# Fitting a nanobody to an actinomycete ester cyclase

A surface that mixes oily side chains with charged ones poses a difficult chemical problem. A binder gains by shielding the oily parts from water, but pays for every polar group it buries without a partner. This site on an ester cyclase from Actinomycetes presents such a mixture, spread over helices and loops.

Target sequence: MPQESELKTRVRQVWHAVWDDGDVDALDSLLADDFERTAHGSTHPLSAAEFKDAVRTTREAFPDLTTTVEDLIEQDGHLAIYWSSTGTHRNEFFGVPATNRQVNTYGSNFCTFTDGRLSKERVTWDPRQLLTALGITSLGDD

Starting nanobody (VHH) sequence: DVQLQASGGGSVQAGGSLRLSCVASQNVLDFYFMGWYRQVPGSQRERVALIIFGLISYAGSVEGRFTISRDNAKNSIYLQMNNLKPEDSAVYYCRAYRSRDYWGQGTQVTVSS

A model of the two together, with the target as the first chain:
């Protein structure tokens, strides 16, 4: 196998430490000082501190959370991450009380690196598997 | 710095209808979920209806009678409450979540038999 770039290796290591082990401070080695994280369509980006809070909240709801980096594509200071996750819904998440159901989900992150540090991250993910596992199965009246 | 303002409560007889409104100070699409909760004195707040990633969830006790909706142009969510019962009497709160919870002040709904 060709050697993976140093950036991809570091991202895989930090991603695992943060999401699988809950070591949110591992983000400090990766994030730029002006880091912003947004969901697609959002007008309010999350800071590094807010992102750490979101990780903690997710792991509290899914203590057995494991995440797989399925693919990494790098070009010209950009990195695309395709990921999948699995966990058991043990505590309240997004206003839904614990269901004890296993949840599988996947998504992608488009990342911009500046001077070797992650400065911007745009997240797109498929909530359908999460919502179905949580028992949310209907669309609202239009 | 998110503010939620709930309104539309009042008193009605059983079988009546009310419509609650919650106006957000930010674009309602910026939240992972928004919804309505209610609380009777001495009890914890209970979920009534949620919009979460564009999908809707209702508590079983209100399904078929209540309808949650969203108006993105007005930064608002609504709860249309039909066929109200005395057990629906409570203070109703709107909630929004992005990285933390935001709650509006409550609006009282009273249903007399």
């Amino acid at each position: 196998m060709p050697q993976e770039s140093e950036l991809k290796t570091r991202v895989r290591q930090v991603w695992h430490a943060v999401w699988d082990d809950g070591d949110v401070d591992a983000l400090d080695s990766l994030l730029a000082d002006d880091f912003e994280r947004t969901a697609h369509g959002s007008t309010h980006p999350l800071s590094a501190a807010e992102f750490k809070d979101a990780v903690r909240t997710t792991r509290e709801a899914f203590p057995d959370l494991t995440t797989t980096v399925e693919d990494l594509i790098e070009q010209d200071g950009h990195l695309a991450i395709y990921w999948s996750s699995t966990g058991t819904h043990r505590n309240e998440f997004f206003g839904v009380p614990a269901t004890n159901r296993q949840v599988n989900t996947y998504g992608s992150n488009f990342c911009t690196f500046t001077d070797g540090r992650l400065s911007k991250e745009r997240v797109t993910w498929d909530p359908r598997q999460l919502l179905t596992a949580l028992g949310i199965t209907s669309l609202g009246d239009d | 710095d998110v503010q939620l303002q709930a309104s539309g409560g009042g008193s009605v007889q059983a079988g009546g209808s009310l419509r609650l409104s919650c106006v957000a100070s930010q674009n309602v699409l910026d939240f992972y979920f928004m919804g309505w909760y209610r609380q009777v004195p001495g009890s914890q707040r209970e979920r009534v209806a949620l919009i979460i990633f564009g999908l809707i969830s209702y508590a079983g006790s209100v399904e078929g009678r209540f309808t949650i909706s969203r108006d993105n142009a007005k930064n608002s969510i609504y709860l249309q409450m039909n066929n109200l019962k005395p057990e629906d009497s409570a203070v109703y709160y709107c909630r929004a979540y992005r990285s933390r919870d935001y709650w509006g002040q409550g609006t009282q709904v009273t249903v007399s038999s």

The structures here are computed, so every effect on binding is a prediction and none is a measurement. Residues are numbered sequentially along each chain, without an antibody numbering scheme. Each step makes replacements in the baseline, the best binder so far, and they carry forward only if predicted affinity rises. The starting binder has no reliable modelled position on the target, so its contacts are unknown.

## Step 1: F53A

What happens when binder F53, in the CDR2 loop, trades its aromatic ring for a methyl group?

Predicted affinity falls. The loss of hydrophobic surface may matter, but neither version docks reliably enough to show where.

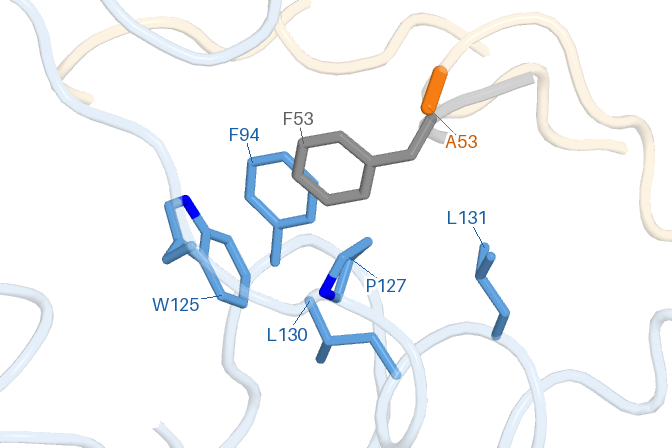
F53A is shown near target F94, W125, P127 and L131, with the old side chain gray, the new one orange and target residues blue. Each close-up shows one of several predicted models, with close polar atoms joined by dashes; a bond that most other predictions lack is treated as absent in the text.

## Step 2: F53L and R98I

What if binder F53 becomes leucine while R98, in CDR3, exchanges its positive charge for isoleucine's hydrocarbon?

Predicted affinity is essentially unchanged, and the baseline stays. The pose remains uncertain, and the replacements could be individually harmless or could offset each other.

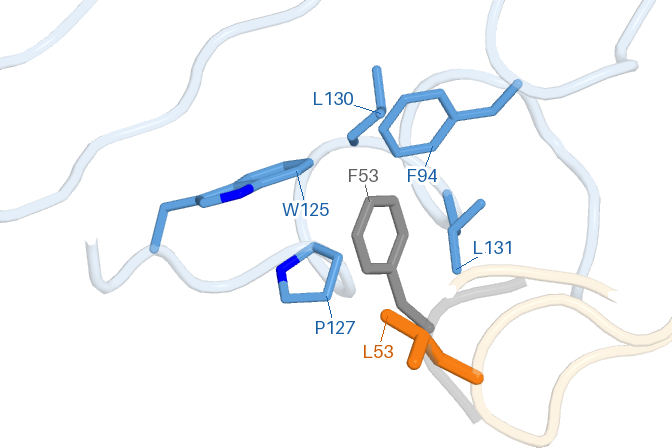
F53L is shown near target F94, W125, P127 and L131.

## Step 3: I52P and R95E

How does the binder respond to proline at 52 in CDR2 and a charge reversal at 95 in CDR3?

Its predicted affinity falls. Proline restricts the backbone and glutamate alters the electrostatics, but without a dependable pose neither can be singled out.

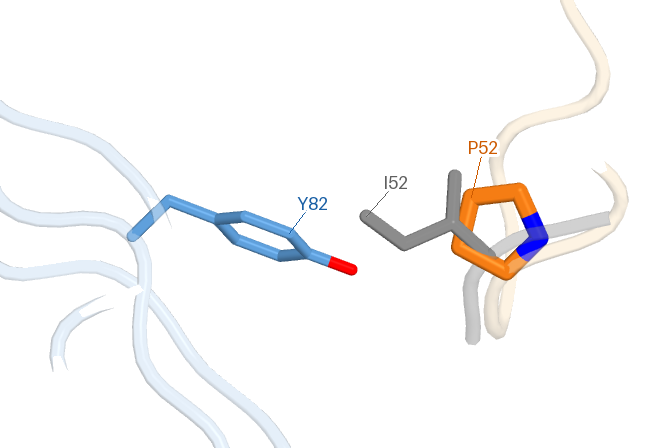
I52P is shown near target Y82, with the old binder laid onto the new pose.

## Step 4: D30S, F53L, R95K and S99R

Together these remove an acid from the binder's CDR1, shrink F53, swap one base for another at 95 and add a base at 99. How does this more positive binder fare?

The result is a fall in predicted affinity. Its placement is still unresolved, so no contacts explain the loss.

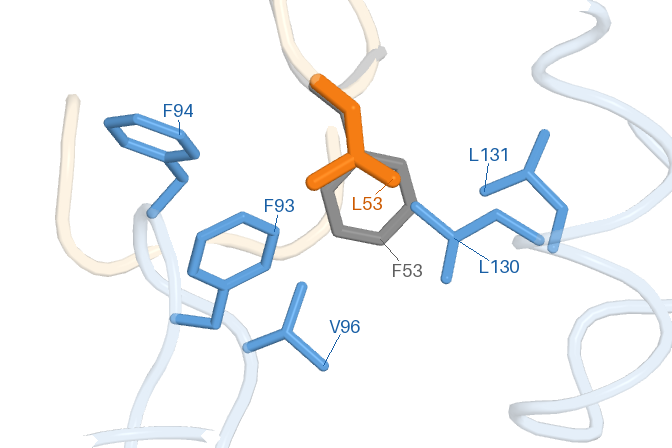
F53L is shown near target F93, F94, V96, L130 and L131, with the old binder laid onto the new pose.

## Step 5: Y32G

What follows from removing the whole side chain of binder Y32, in CDR1?

Predicted affinity falls. Glycine may make the loop too flexible, though the uncertain pose leaves that a guess.

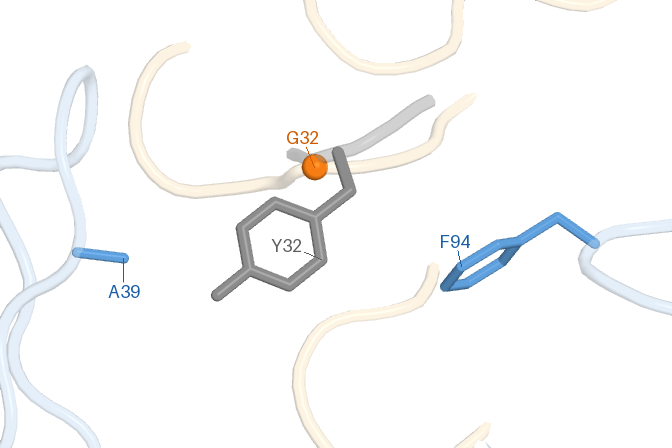
Y32G is shown near target A39 and F94.

## Step 6: Y32H

How does histidine, with a smaller ring, compare with tyrosine at binder position 32?

Here too predicted affinity falls, with no trustworthy pose. A ring alone apparently cannot stand in for tyrosine in this baseline.

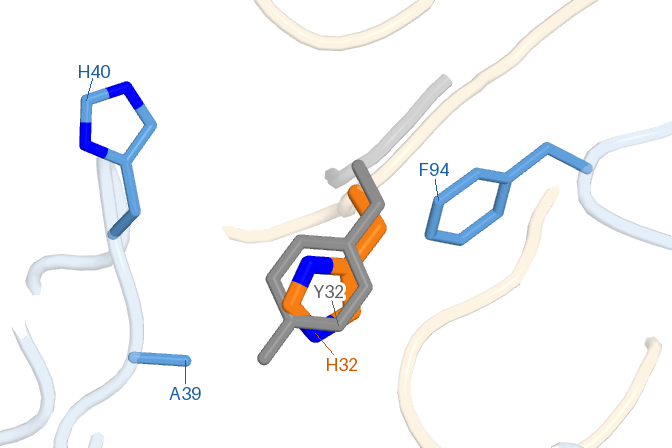
Y32H is shown near target A39, H40 and F94.

## Step 7: L55I

Leucine and isoleucine differ only in where they branch. What does exchanging them do at binder position 55, in CDR2?

Predicted affinity rises, and L55I enters the baseline. The binder now adopts a credible pose, with I55 against target L131 and T137. Branching next to the backbone may steady the loop while keeping a hydrophobic group available for the target's leucine.

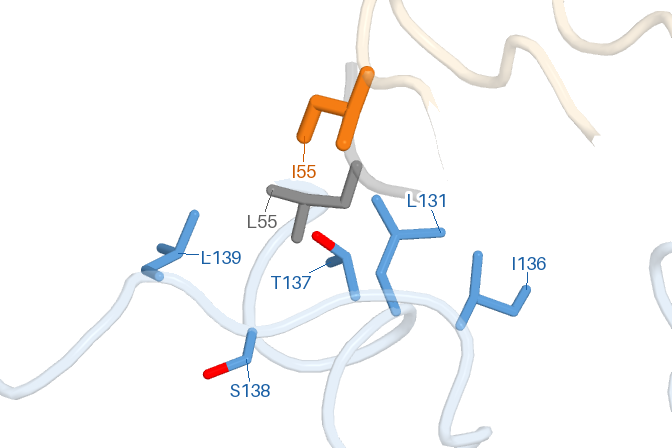
L55I is shown near target L131, I136, T137, S138 and L139.

## Step 8: Y32M and R98Y

Binder Y32 rests on target A39, while binder R98 lies against target H44 and L46 and forms a salt bridge with E50. What do methionine and tyrosine, respectively, make of these positions?

Predicted affinity falls, and the pose becomes unreliable. Tyrosine cannot form the salt bridge, a plausible cost, although Y32M may contribute.

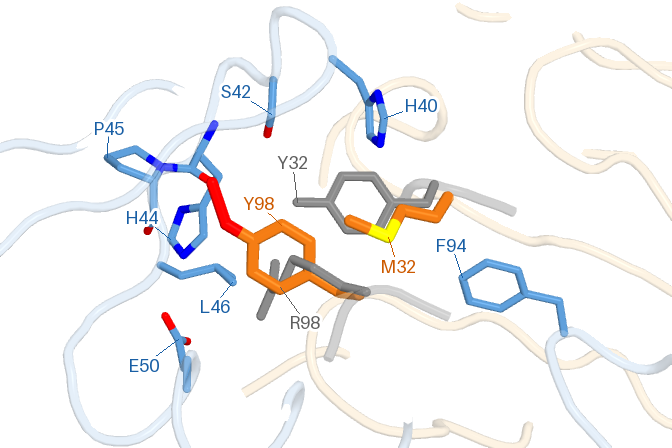
R98Y and Y32M are shown near target H44, L46, E50 and F94.

## Step 9: R98N

What if only binder R98 changes, putting asparagine in place of the side chain that reaches target H44, L46 and E50?

Again predicted affinity falls and the pose loses definition. Asparagine is polar but short and neutral, which suggests that arginine's reach, charge or both matter in this pose.

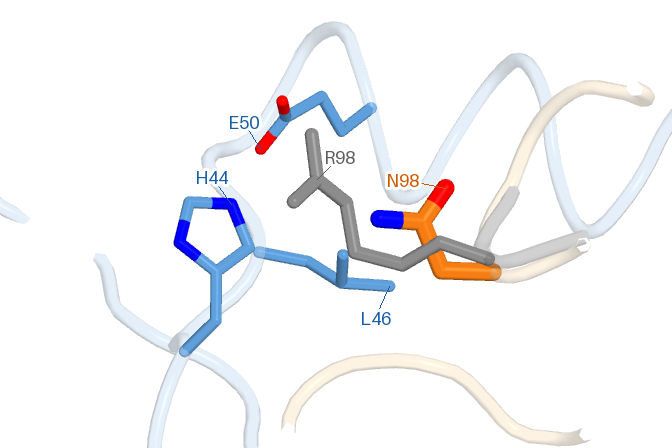
R98N is shown near target H44, L46 and E50.

## Step 10: I52M, F53I, I55Y and S99M

Binder I52 touches target F94, L131 and I136, and binder F53 meets target F94, W125, P127 and L131. Binder I55 contacts target L131 and T137, while binder S99 sits against target E50 and hydrogen-bonds through its backbone to T57. What comes of reshaping all four?

Predicted affinity falls sharply, and no convincing pose remains. The new residues are largely hydrophobic, so this patch probably demands the right shapes as well, though no single replacement can be blamed.

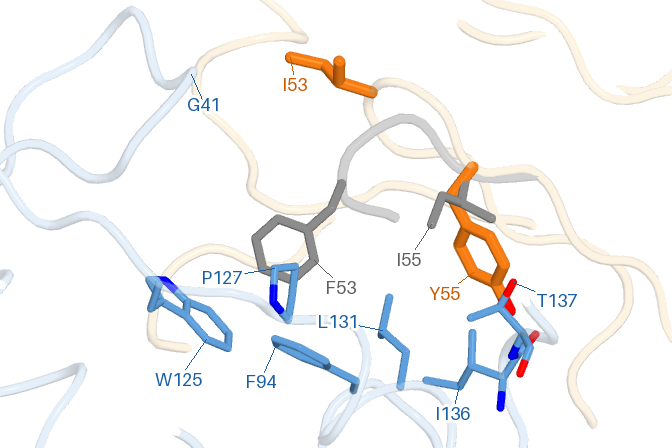
F53I and I55Y are shown near target F94, W125, P127, L131 and I136, with the variant laid onto the earlier design's pose.

## Step 11: S57Q and S99A

Binder S57, in CDR2, grazes target I136, and binder S99 contacts target E50 and T57. What happens when the first lengthens and the second loses its hydroxyl?

Predicted affinity rises, and both replacements are kept. Binder Q57 brushes target G135 and I136, while binder A99 packs against target L46 and E50 without the backbone bond to T57. Elsewhere, binder I55 gains target I136 and binder R100 forms a salt bridge with target D53, while binder Y32 leaves target A39 and binder I52 leaves target L131. The benefit may come from this broader resettling.

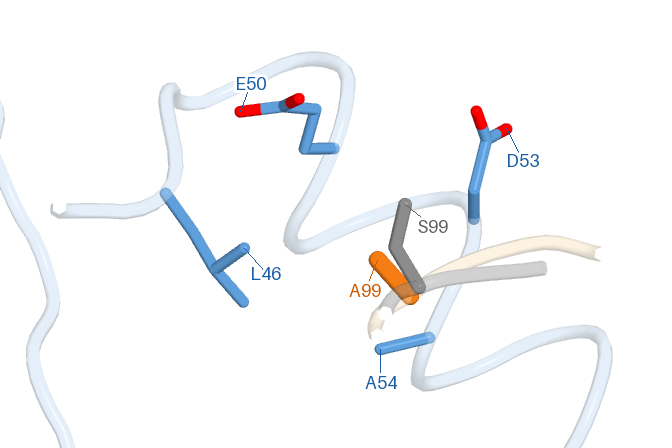
S99A is shown near target L46, E50, D53 and A54.

## Step 12: Y32N, F33A, Y97W and A99E

Binder Y32, F33 and Y97 all touch target F94, with F33 also reaching target G95 and Y97 reaching target T57. Binder A99 lies on target L46 and E50. What results from trimming two rings, enlarging the third and adding an acid?

Predicted affinity rises substantially, and all four join the baseline. Binder N32 and A33 still touch target F94, and binder W97 covers F94 and G95. Binder E99 spans target L46, E50, D53 and A54 and restores the backbone bond to T57, despite lying near two like charges.

The binder's framework residue R47 now hydrogen-bonds to the backbone of target G95, and binder I52 regains target L131, though binder R98 loses a bond to the backbone of target H44. Smaller CDR1 residues may let the target's F94 loop settle against the tryptophan, but the credit belongs to the set.

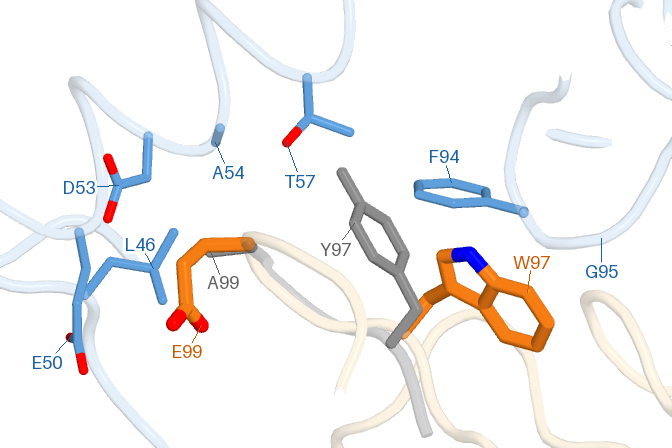
A99E and Y97W are shown near target L46, E50, D53, A54, T57, F94 and G95.

## Step 13: E99V

Binder E99 packs along target L46 and A54, close to the acids E50 and D53. How does a small, neutral valine compare?

With valine, predicted affinity falls. Binder V99 keeps target L46, D53 and A54 but loses E50 and the bond to T57. Binder R98 trades its hydrogen bond with target H44 for one to the P45 backbone, and binder I55 shifts from target I136 to L131. These disturbances may outweigh any relief from repulsion.

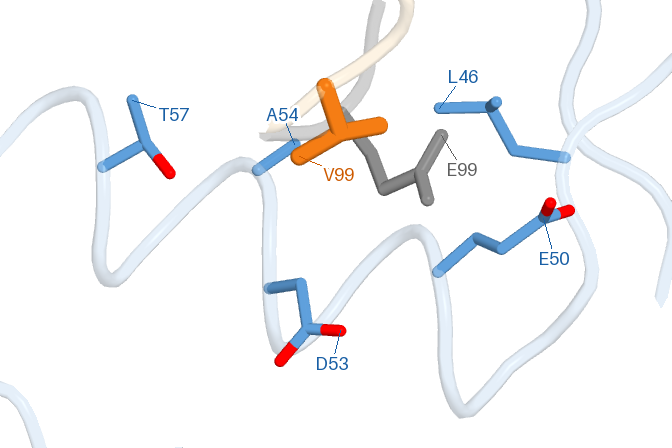
E99V is shown near target L46, E50, D53, A54 and T57.

## Step 14: I55L and E99T

Binder I55 now lies against target I136, S138 and L139, and binder E99 against the target's L46 to T57 stretch. What do leucine and threonine bring?

They bring a steep fall in predicted affinity. Binder L55 touches only target L131. Binder T99 keeps glutamate's packing partners and backbone bond, but binder R98 again switches from target H44 to the P45 backbone. A cost from leucine would agree with step 7, though both replacements may contribute.

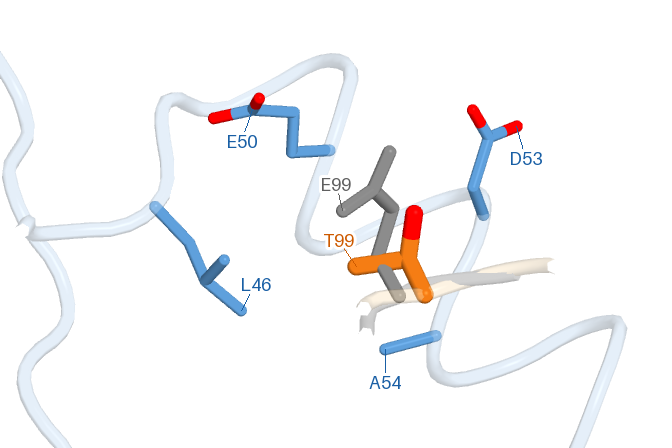
E99T is shown near target L46, E50, D53 and A54.

## Step 15: E99Y

How does a large, uncharged tyrosine do where binder E99 meets target L46, E50, D53, A54 and T57?

Predicted affinity falls, although binder Y99 retains all those partners, so its own contacts do not explain the result. Binder R98 moves its hydrogen bond from the side chain of target H44 to the backbone. Valine, threonine and tyrosine all coincide with loss of that side-chain bond, hinting that glutamate helps position the neighboring arginine.

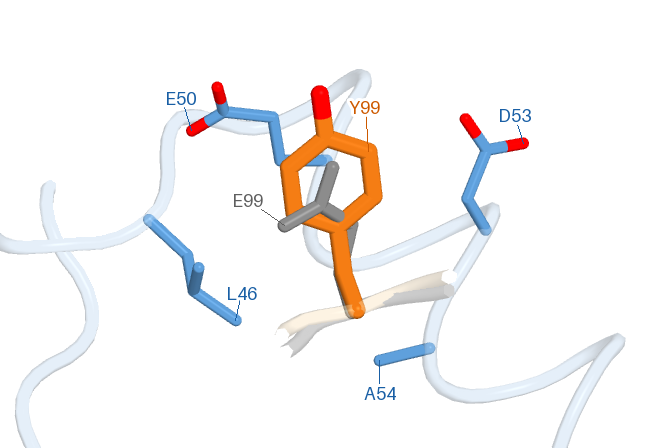
E99Y is shown near target L46, E50, D53 and A54.

## Step 16: F53Y and R100E

Binder F53 nestles among target F94, W125, P127 and L131, while binder R100 only skims target D53 and T57. What is the effect of adding a hydroxyl to one and reversing the other's charge?

Predicted affinity falls a long way. Binder Y53 keeps the ring's contacts and adds target H40, binder E100 sits near the negative target D53, and binder R98 loses its bond to target H44. Charge repulsion and a hydroxyl in oily surroundings are both possible costs.

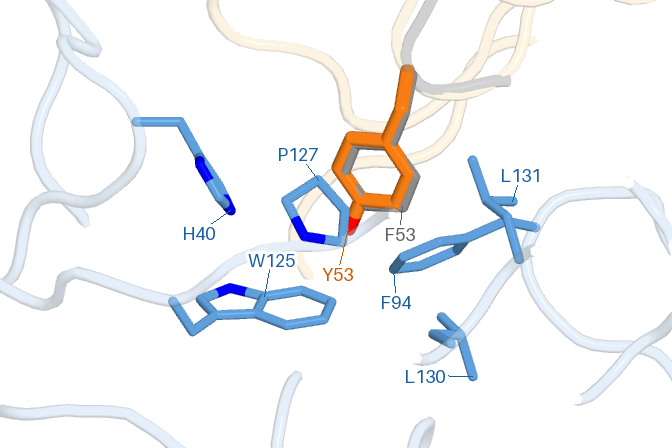
F53Y is shown near target H40, F94, W125, P127 and L131.

## Step 17: I56L

Binder I56, in CDR2, has no consistent contact with the target. What does moving its branch do?

Predicted affinity holds about level, so the baseline keeps isoleucine. Leucine makes no lasting contact either, which probably explains the tolerance.

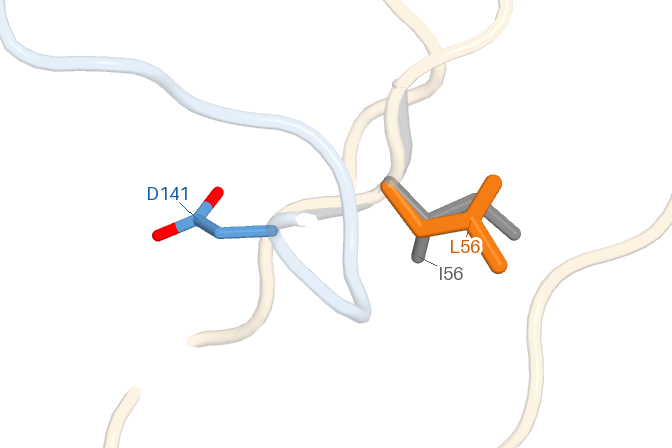
I56L is shown with target D141.

## Step 18: I52Y, I55H, I56F and W97N

Binder I52 contacts target F94, L131 and I136, and binder I55 contacts target I136, S138 and L139. Binder I56 has no regular partner, and binder W97 covers target F94 and G95. What happens with rings at the first three positions and a small amide at the fourth?

Predicted affinity falls heavily, and the binder no longer docks reliably. Crowding in CDR2 and loss of tryptophan's broad face could each contribute.

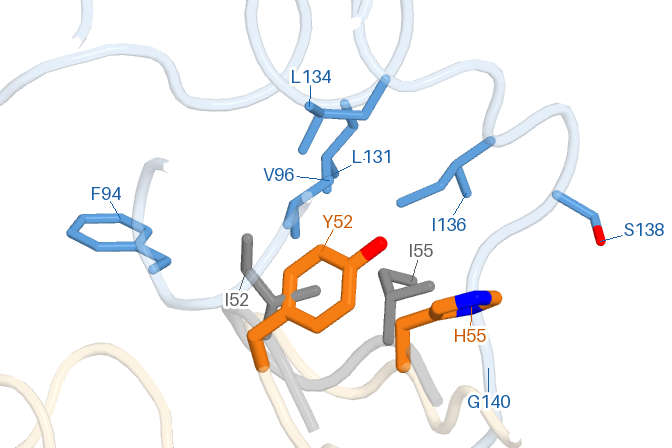
I52Y and I55H are shown near target F94, V96, L131, I136 and S138.

## What the target asks of a binder

The best design comes from step 12 and carries Y32N, F33A, L55I, S57Q, Y97W and S99E. Its predicted affinity is far above the start's, and its interface is modelled with confidence.

Final nanobody sequence: DVQLQASGGGSVQAGGSLRLSCVASQNVLDFNAMGWYRQVPGSQRERVALIIFGIIQYAGSVEGRFTISRDNAKNSIYLQMNNLKPEDSAVYYCRAWRERDYWGQGTQVTVSS

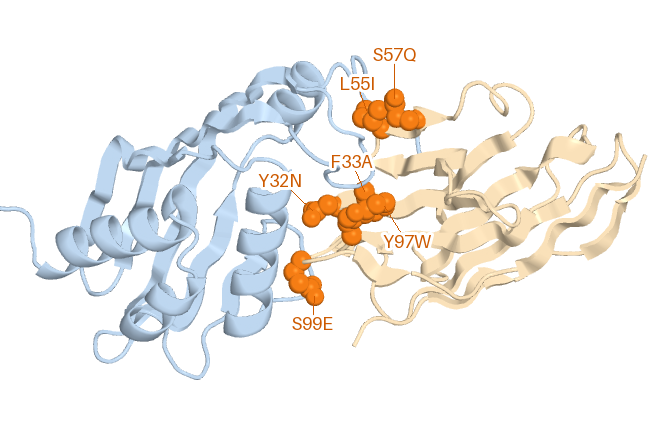
The whole final complex is shown with the target pale blue, the binder pale orange and side chains that differ from the start as orange spheres.

The predictions favor a closely fitted hydrophobic core. Binder I52 and F53 cover target F94 and L131, with F53 extending to W125 and P127. Binder I55, branched near its backbone, lies along target I136, S138 and L139. Binder W97 covers target F94 and G95, accompanied by small residues at 32 and 33, an arrangement supported only as a group.

Around that core, the models favor long polar side chains. Binder R98 pairs with target E50 and hydrogen-bonds to H44, and glutamate at binder position 99 outperforms valine and tyrosine despite the nearby acids. Binder D30 bonds to target S42, T43 and H44, binder R95 pairs with target E92, and binder R47 bonds to the backbone of target G95, though none of these three is tested alone.

The predictions argue against a short, neutral residue at binder position 98, leucine at 55, wholesale reshaping of CDR2, and tyrosine at 53 combined with an acid at 100.